The target is an ImmA/IrrE family metallo-endopeptidase from Sporomusaceae.

Target sequence: MNIPLRIRNLIKRHDTNDPYKIAKELGITVLAVELPERTYGIFKRVLGRKYVLVNDSLPEGIQRFIVAHELGHFLMHPGYSYYRMENRGYYASTKKEEEADQFALLLLKNNM

Starting antibody Fv, numbered sequentially along each chain: VH: QVQLVQSGSELKKPGASVRISCKASGYTSTNSNVNWVRQAPGQGLEWMGWIKTKTGKPTYAQAFTGRFVFSLDTSVNTAYLQINSLEAGDTAVYYCAREPGGKTAAASYWGQGTLVTVSS VL: QSALTQPPSASGSPGQSVTISCTGTSSNRLAILLVSWYQQHPGSAPKLIIYEVFNRPSGVPDRFSGSKSGNTASLTVSGLQAEDEADYYCSSFANVKKMVFGGGTKLTVL

Folding the sequences together gives this model.
Amino acid sequence: MNIPLRIRNLIKRHDTNDPYKIAKELGITVLAVELPERTYGIFKRVLGRKYVLVNDSLPEGIQRFIVAHELGHFLMHPGYSYYRMENRGYYASTKKEEEADQFALLLLKNNM
Amino acid sequence: QVQLVQSGSELKKPGASVRISCKASGYTSTNSNVNWVRQAPGQGLEWMGWIKTKTGKPTYAQAFTGRFVFSLDTSVNTAYLQINSLEAGDTAVYYCAREPGGKTAAASYWGQGTLVTVSS
Amino acid sequence: QSALTQPPSASGSPGQSVTISCTGTSSNRLAILLVSWYQQHPGSAPKLIIYEVFNRPSGVPDRFSGSKSGNTASLTVSGLQAEDEADYYCSSFANVKKMVFGGGTKLTVL
Repeated sequence: MNIPLRIRNLIKRHDTNDPYKIAKELGITVLAVELPERTYGIFKRVLGRKYVLVNDSLPEGIQRFIVAHELGHFLMHPGYSYYRMENRGYYASTKKEEEADQFALLLLKNNM
Repeated sequence: QVQLVQSGSELKKPGASVRISCKASGYTSTNSNVNWVRQAPGQGLEWMGWIKTKTGKPTYAQAFTGRFVFSLDTSVNTAYLQINSLEAGDTAVYYCAREPGGKTAAASYWGQGTLVTVSS
Repeated sequence: QSALTQPPSASGSPGQSVTISCTGTSSNRLAILLVSWYQQHPGSAPKLIIYEVFNRPSGVPDRFSGSKSGNTASLTVSGLQAEDEADYYCSSFANVKKMVFGGGTKLTVL
């Protein structure tokens, strides 16, 4: 998977690296809500609508990173179950989590 | 430019209290954390916790859940650390540190530090 | 068990490159999320030099670089200069309400 190329094309398509604006353009509603202390964010589909829920206890910079991470899963990992916990989840894929982290880091990287 | 200016050094006896101030000057975001960080002499940095500037809600690291109190006075852009019932082991430099707001998860503005010395 | 492990010291000669590691525990892989690096000279406050793994704040020379692989973040100082002699700390989040510093690395310029 060529994550740097995907990021370049995504930024060009949306004319931004802002994960909130990209989410909006993709029809994804982002909500900052109270979540369990070990949960950073969740991607959910409810009645055909797409949501990213972000833990509102996080600093805004981390919330922004979590939105970018969940976009990575949405774009790269169709059908992947999205639970984000402090510990490794029982069924979490470390490779898919690492890819989504790399996606988020590259999307938010300055001076691209 | 944002600057964090802390109150001056303090010399205290065991059992006393101290309040350290951390005043932000320049423009600031309304939704950031003010972190408090302790550094005992010759030791590393120890995160004590933070207070959210938007809500005034403090979060303490477990070691600091008793005698340590974070507060804000948003009217003057000032955060406070109060240490009650001072012990000799509280001798340290105390830093405040703040995120630039909105864009990063890292404290990029640091106060100059406040030395608190506790001796009998 | 410390949540972030750094070597206690590192050294290099002027002009060389030095890499300082920051490793989370294997049981807490998320402790290495959005790693930052701070430089502290004696008697001074820490200064942020890397945030979000590899971003430099304005005014930080490009000879400071950061990277991450798995559960280990790294700070590389290339073209080592005498003024780089300092203590270096990594930091990250252990969970949504807990930030942590590494134990620090004393960098000596020989």

All structures and outcomes described here are computed predictions, plausible but never measured.

Trial 1. What happens when the starting design, our first reference, receives the CDR-L2 replacement VL Asn55Asp?

Result: Predicted affinity is about the same, so the reference stays. The asparagine hydrogen-bonds to the backbone of target Asn110, whereas the aspartate only rests against that residue. Here the bond appears dispensable.

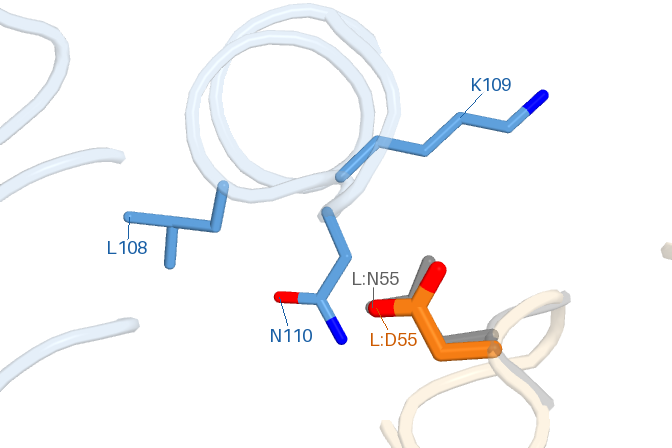
VL Asn55Asp, with the old side chain in gray, the new one in orange, and target Leu108, Lys109 and Asn110 in blue. Here and below, any dashes link polar atoms that lie close in one sampled model; the text follows the consensus of the predictions, so the two can differ.

Trial 2. What does VH Thr104Ser do in CDR-H3?

Result: It leaves predicted binding essentially unchanged and is not kept. Both side chains merely graze target Gly61, so the threonine's extra methyl group probably contributes little.

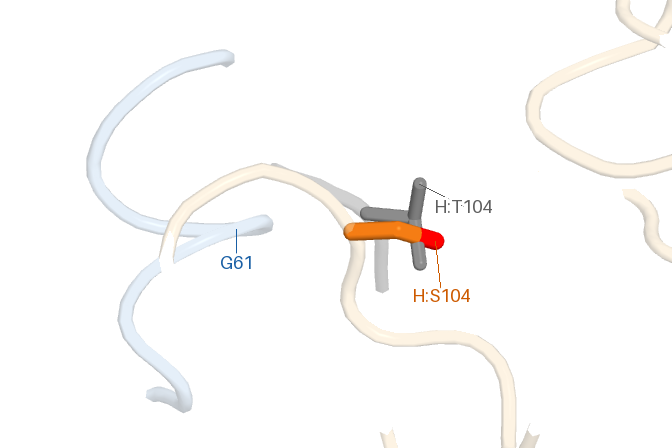
VH Thr104Ser beside target Gly61.

Trial 3. How does VL Leu33Gln + Asn55Gln + Lys97Tyr fare, with one replacement in each VL CDR?

Result: Predicted affinity holds level, and the reference stands. VL Gln33 trades packing against target Phe65 for a hydrogen bond to target Asp101. VL Gln55 loses the bond to target Asn110 and leans on target Lys109, while VL Tyr97 adds a hydrogen bond to target Ser57. Gains and losses may cancel.

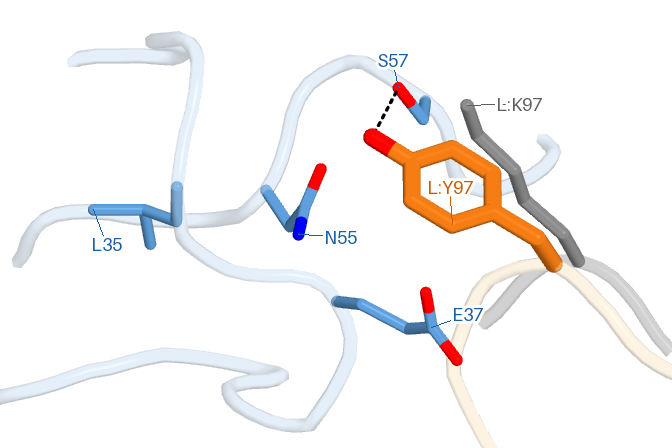
VL Lys97Tyr near target Glu37 and Ser57.

Trial 4. What if VL Phe54Glu puts an acid in CDR-L2?

Result: Little changes in predicted binding, and the replacement is dropped. The ring lies against target Lys109, which the glutamate hardly reaches. Neighbouring contacts with target Leu105 and Asn110 also go, but new ones with target Met112 may compensate.

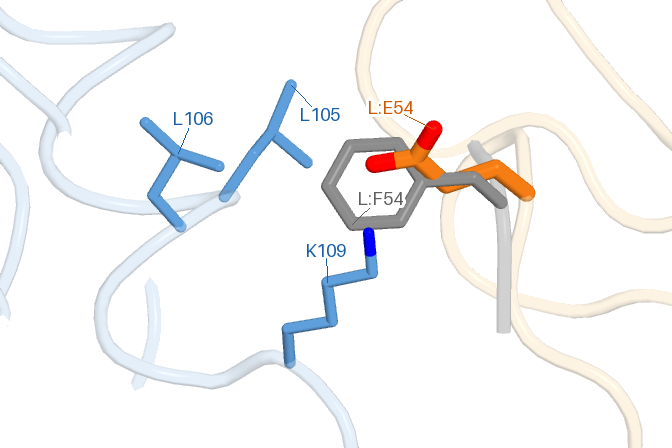
VL Phe54Glu with target Leu105, Leu106 and Lys109.

Trial 5. What follows from VH Gly102Arg in CDR-H3?

Result: Predicted affinity increases greatly, and this becomes the reference. The glycine only skims target Glu60, Gly61 and Arg64, but the arginine packs against target Tyr20 and Arg64, both in helices. Its length and flat guanidinium group probably suit these side chains, despite the like charge of target Arg64. Elsewhere, VL Leu30 gains contact with target Phe65, and VL Lys97 hydrogen-bonds to target Ser57.

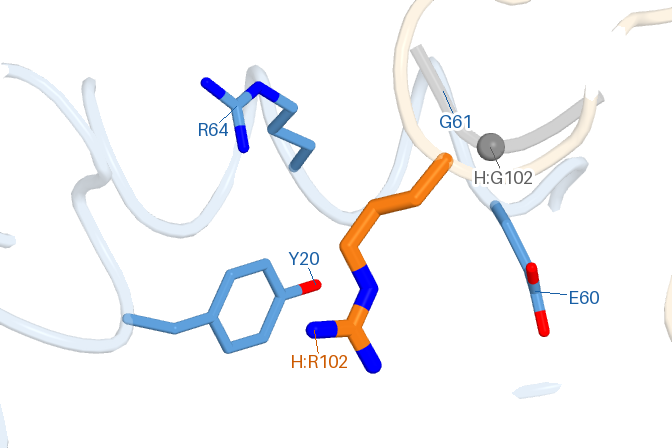
VH Gly102Arg among target Tyr20, Glu60, Gly61 and Arg64.

Trial 6. What about VH Gly101Glu + VL Asn28Asp + VL Tyr51Ser, in CDR-H3, CDR-L1 and the framework?

Result: The set is predicted to weaken binding and is discarded. VL Asp28 preserves a hydrogen bond to target Tyr40, and the other two positions make no lasting contact. However, the binder shifts, separating VH Arg102 from target Tyr20 and VL Leu30 from target Phe65, which may explain the decline.

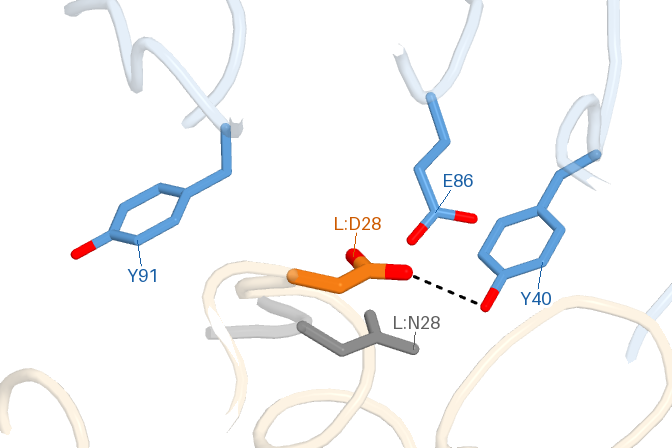
VL Asn28Asp with target Tyr40, Glu86 and Tyr91.

Trial 7. How does the design respond to VH Asn31Asp + VH Arg102Lys + VL Asn55Arg?

Result: Predicted affinity decreases sharply, so the reference stays. In CDR-H1, VH Asn31 hydrogen-bonds to target Glu60, whereas the aspartate loses contact, perhaps through charge repulsion. VH Lys102 gives up target Tyr20 and Arg64 for a backbone bond to target Glu60, and VL Arg55 leaves target Lys109. The binder also moves, and no replacement can be blamed alone.

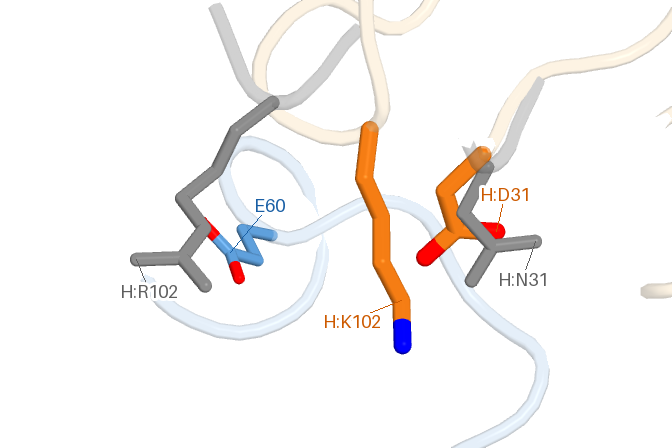
VH Arg102Lys and VH Asn31Asp near target Glu60, with the old binder superimposed on the new pose.

Trial 8. What would you expect of VH Arg102Tyr + VL Leu30Ile + VL Asn55Tyr?

Result: Together they are predicted to impair binding severely, and none is kept. VH Tyr102 retains target Arg64 but loses Tyr20, and VL Ile30 retains target Tyr40 but loses Phe65. VL Tyr55 reaches target Leu105, yet the binder shifts and other VL contacts with target Leu105 and Lys109 disappear. These scattered losses plausibly add up.

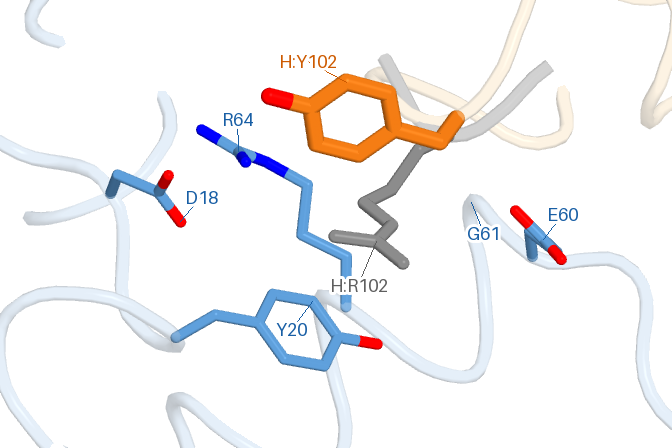
VH Arg102Tyr with target Tyr20, Glu60 and Arg64.

Trial 9. What does VH Arg102Lys do on its own?

Result: It is predicted to weaken binding, so the arginine stays. The lysine loses target Tyr20 and only brushes target Glu60, Gly61 and Arg64. Since the charge is conserved, arginine's advantage probably lies in its shape and reach.

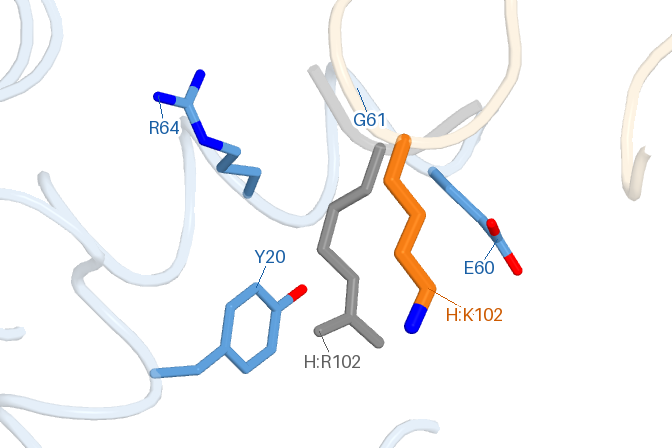
VH Arg102Lys beside target Tyr20, Glu60, Gly61 and Arg64.

Trial 10. Where does VH Asn33Phe + VH Ala105Pro + VL Leu30Gly take us?

Result: The combination is predicted to improve binding and becomes the reference. In CDR-H1, VH Phe33 covers target Leu58 and Pro59, a nonpolar stretch of loop that the asparagine scarcely meets. VH Pro105 keeps target Gly61 but releases Ile62, and VL Gly30 gives up target Tyr40 and Phe65. The binder resettles, gaining hydrogen bonds to target Asp56 and Tyr40. The ring may help, but its share is not isolated.

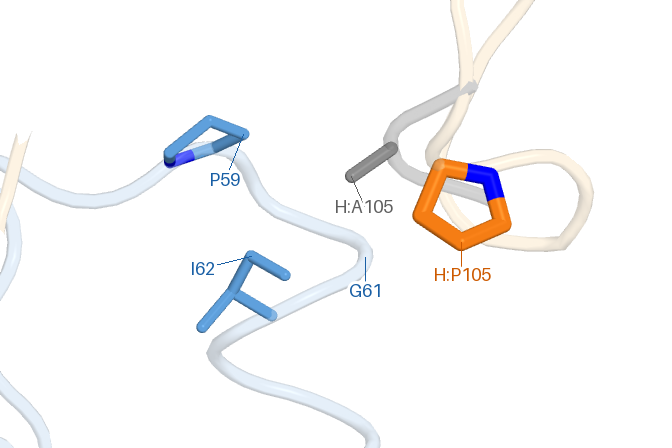
VH Ala105Pro with target Pro59, Gly61 and Ile62.

Trial 11. What is the effect of VL Val96Ile in CDR-L3?

Result: Predicted affinity barely moves, and the valine stays. The isoleucine keeps a backbone hydrogen bond to target Tyr40 and adds packing along target Glu37 to Tyr40 and against Leu58. The contacts do not explain why this brings no gain.

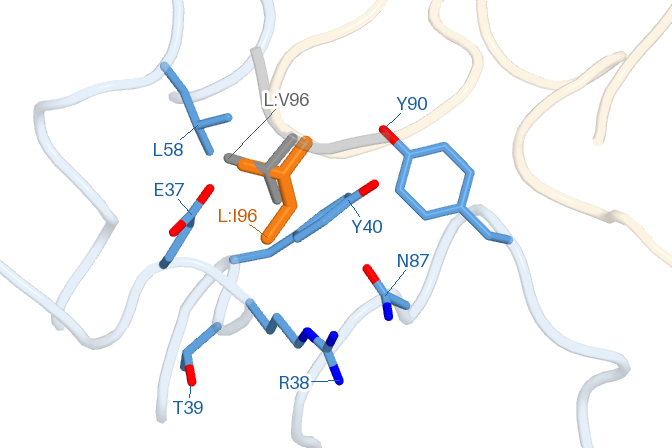
VL Val96Ile near target Glu37, Arg38, Thr39, Tyr40 and Leu58.

Trial 12. How does VL Phe54Asp play out?

Result: Predicted affinity decreases steeply, and the phenylalanine is retained. Its ring now spans target Leu105, Leu106 and Lys109. The aspartate offers a salt bridge to that lysine instead, while nearby contacts with target Leu108 and Asn110 are lost. Glutamate may be tolerated in trial 4 because the ring covers less of the target in that reference.

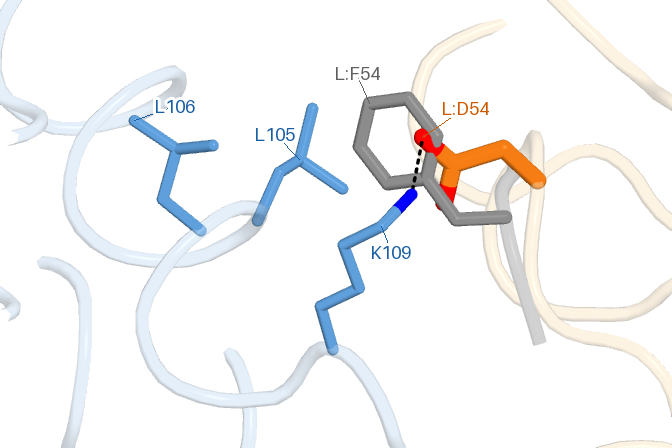
VL Phe54Asp with target Leu105, Leu106 and Lys109.

Trial 13. What comes of VH Phe33Asp + VH Arg102Gly + VL Lys97Gln?

Result: Predicted binding is about the same, and the reference is unchanged. VH Asp33 loses the packing against target Leu58 and Pro59. VH Gly102 loses the arginine's packing, though its backbone hydrogen-bonds to target Glu60 and Arg64, and VL Gln97 exchanges target Glu37 for a hydrogen bond to target Ser57. These polar contacts may offset the removal of two large side chains.

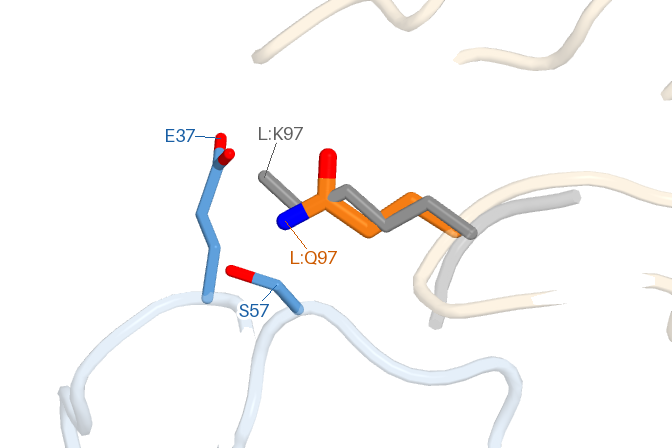
VL Lys97Gln near target Glu37 and Ser57.

Trial 14. And VL Asn55Tyr by itself?

Result: It is predicted to weaken binding greatly and is set aside. In this reference, the asparagine hydrogen-bonds to the backbone of target Leu108 and Asn110. The tyrosine keeps only the packing against target Lys109, the binder shifts, and VL Glu52 loses its salt bridge to target Arg64. The small amide now seems to anchor CDR-L2.

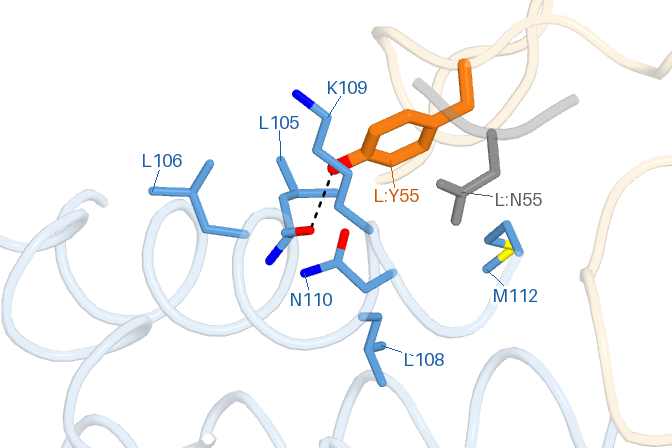
VL Asn55Tyr among target Leu105, Leu108, Lys109 and Asn110.

Trial 15. What do we get from VH Lys103Arg + VL Val53Leu + VL Phe93Leu?

Result: A large decrease in affinity is predicted, so the reference holds. In CDR-H3, VH Arg103 brings its positive charge close to target Arg64. VL Leu53 and VL Leu93 still meet target Leu105 and Ile62, respectively, but VL Glu52 loses target Leu108. Repulsion is a possible cause, though it is not tested separately.

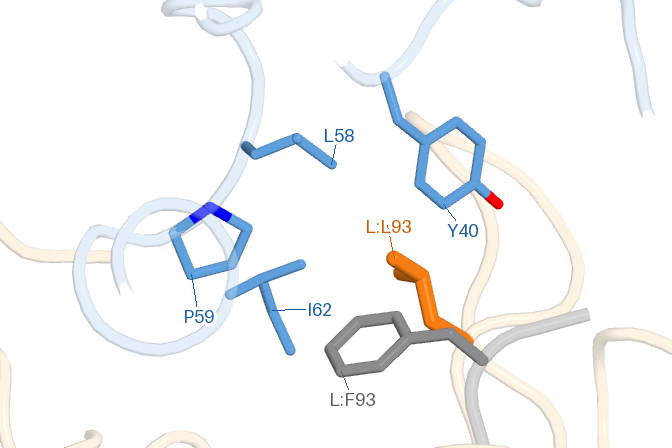
VL Phe93Leu with target Tyr40, Leu58, Pro59 and Ile62.

Trial 16. What happens with VL Val96Phe?

Result: It is predicted to strengthen binding and becomes the reference. Where the valine offers a backbone hydrogen bond to target Tyr40, the phenylalanine nestles against target Tyr40, Ile62 and Phe65. Given isoleucine's lack of effect, the benefit probably comes from a ring that reaches the nonpolar face of the helix.

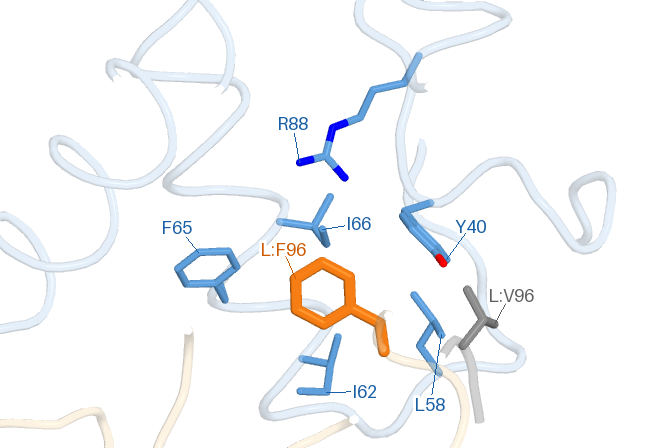
VL Val96Phe among target Tyr40, Ile62 and Phe65, with the old binder superimposed on the new pose.

Trial 17. How does VL Asn55Val compare?

Result: It is predicted to impair binding severely, and the asparagine stays. Valine is similar in size, but its side chain cannot hydrogen-bond to the backbone of target Leu108 and Asn110, and it makes only glancing contact. This suggests that the polar group matters in this pose, although the starting design tolerates losing its bond.

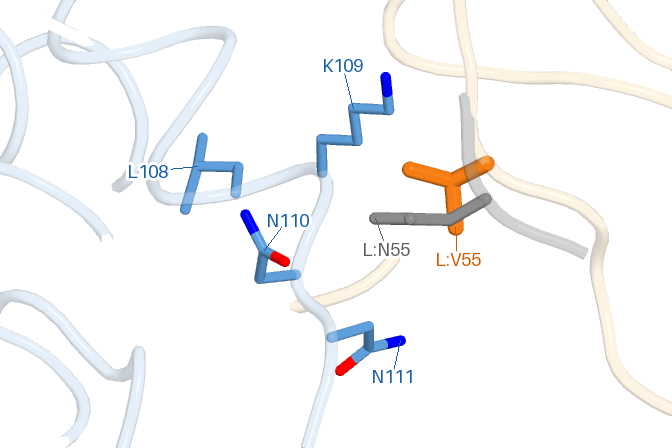
VL Asn55Val beside target Leu108, Lys109, Asn110 and Asn111.

The best design overall comes from trial 16 and carries VH Asn33Phe + Gly102Arg + Ala105Pro and VL Leu30Gly + Val96Phe. Its interface is modelled with confidence, and it is predicted to bind far better than the starting design.

Final sequence: VH: QVQLVQSGSELKKPGASVRISCKASGYTSTNSFVNWVRQAPGQGLEWMGWIKTKTGKPTYAQAFTGRFVFSLDTSVNTAYLQINSLEAGDTAVYYCAREPGRKTPAASYWGQGTLVTVSS VL: QSALTQPPSASGSPGQSVTISCTGTSSNRGAILLVSWYQQHPGSAPKLIIYEVFNRPSGVPDRFSGSKSGNTASLTVSGLQAEDEADYYCSSFANFKKMVFGGGTKLTVL

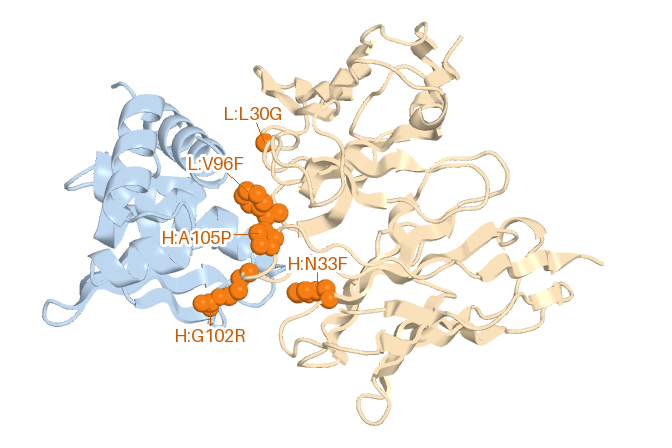
The whole final complex, with the target in pale blue, the binder in pale orange and the side chains that differ from the start as orange spheres.

What, then, does this target want from a binder? The predictions favor aromatic rings on its nonpolar patches: VL Phe96 against target Tyr40, Ile62 and Phe65, and VL Phe54 against target Leu105 and Lys109. VH Phe33, VH Trp50 and VL Phe93 gather around target Pro59, although none is tested alone.

At VH 102 they favor arginine, which reaches target Tyr20, over lysine or glycine, though glycine is tolerated in one combination. In the final pose they also favor polar anchors in CDR-L2, with VL Asn55 bonded to the backbone of target Leu108 and Asn110, and VL Glu52 paired with target Arg64.

Once that pose is established, the predictions argue against tyrosine or valine at VL 55, and against trading the VL Phe54 ring for aspartate, even with a salt bridge on offer. More tentatively, since the evidence comes from combined replacements, they disfavor an acid at VH 31 near target Glu60 and arginine at VH 103 near target Arg64.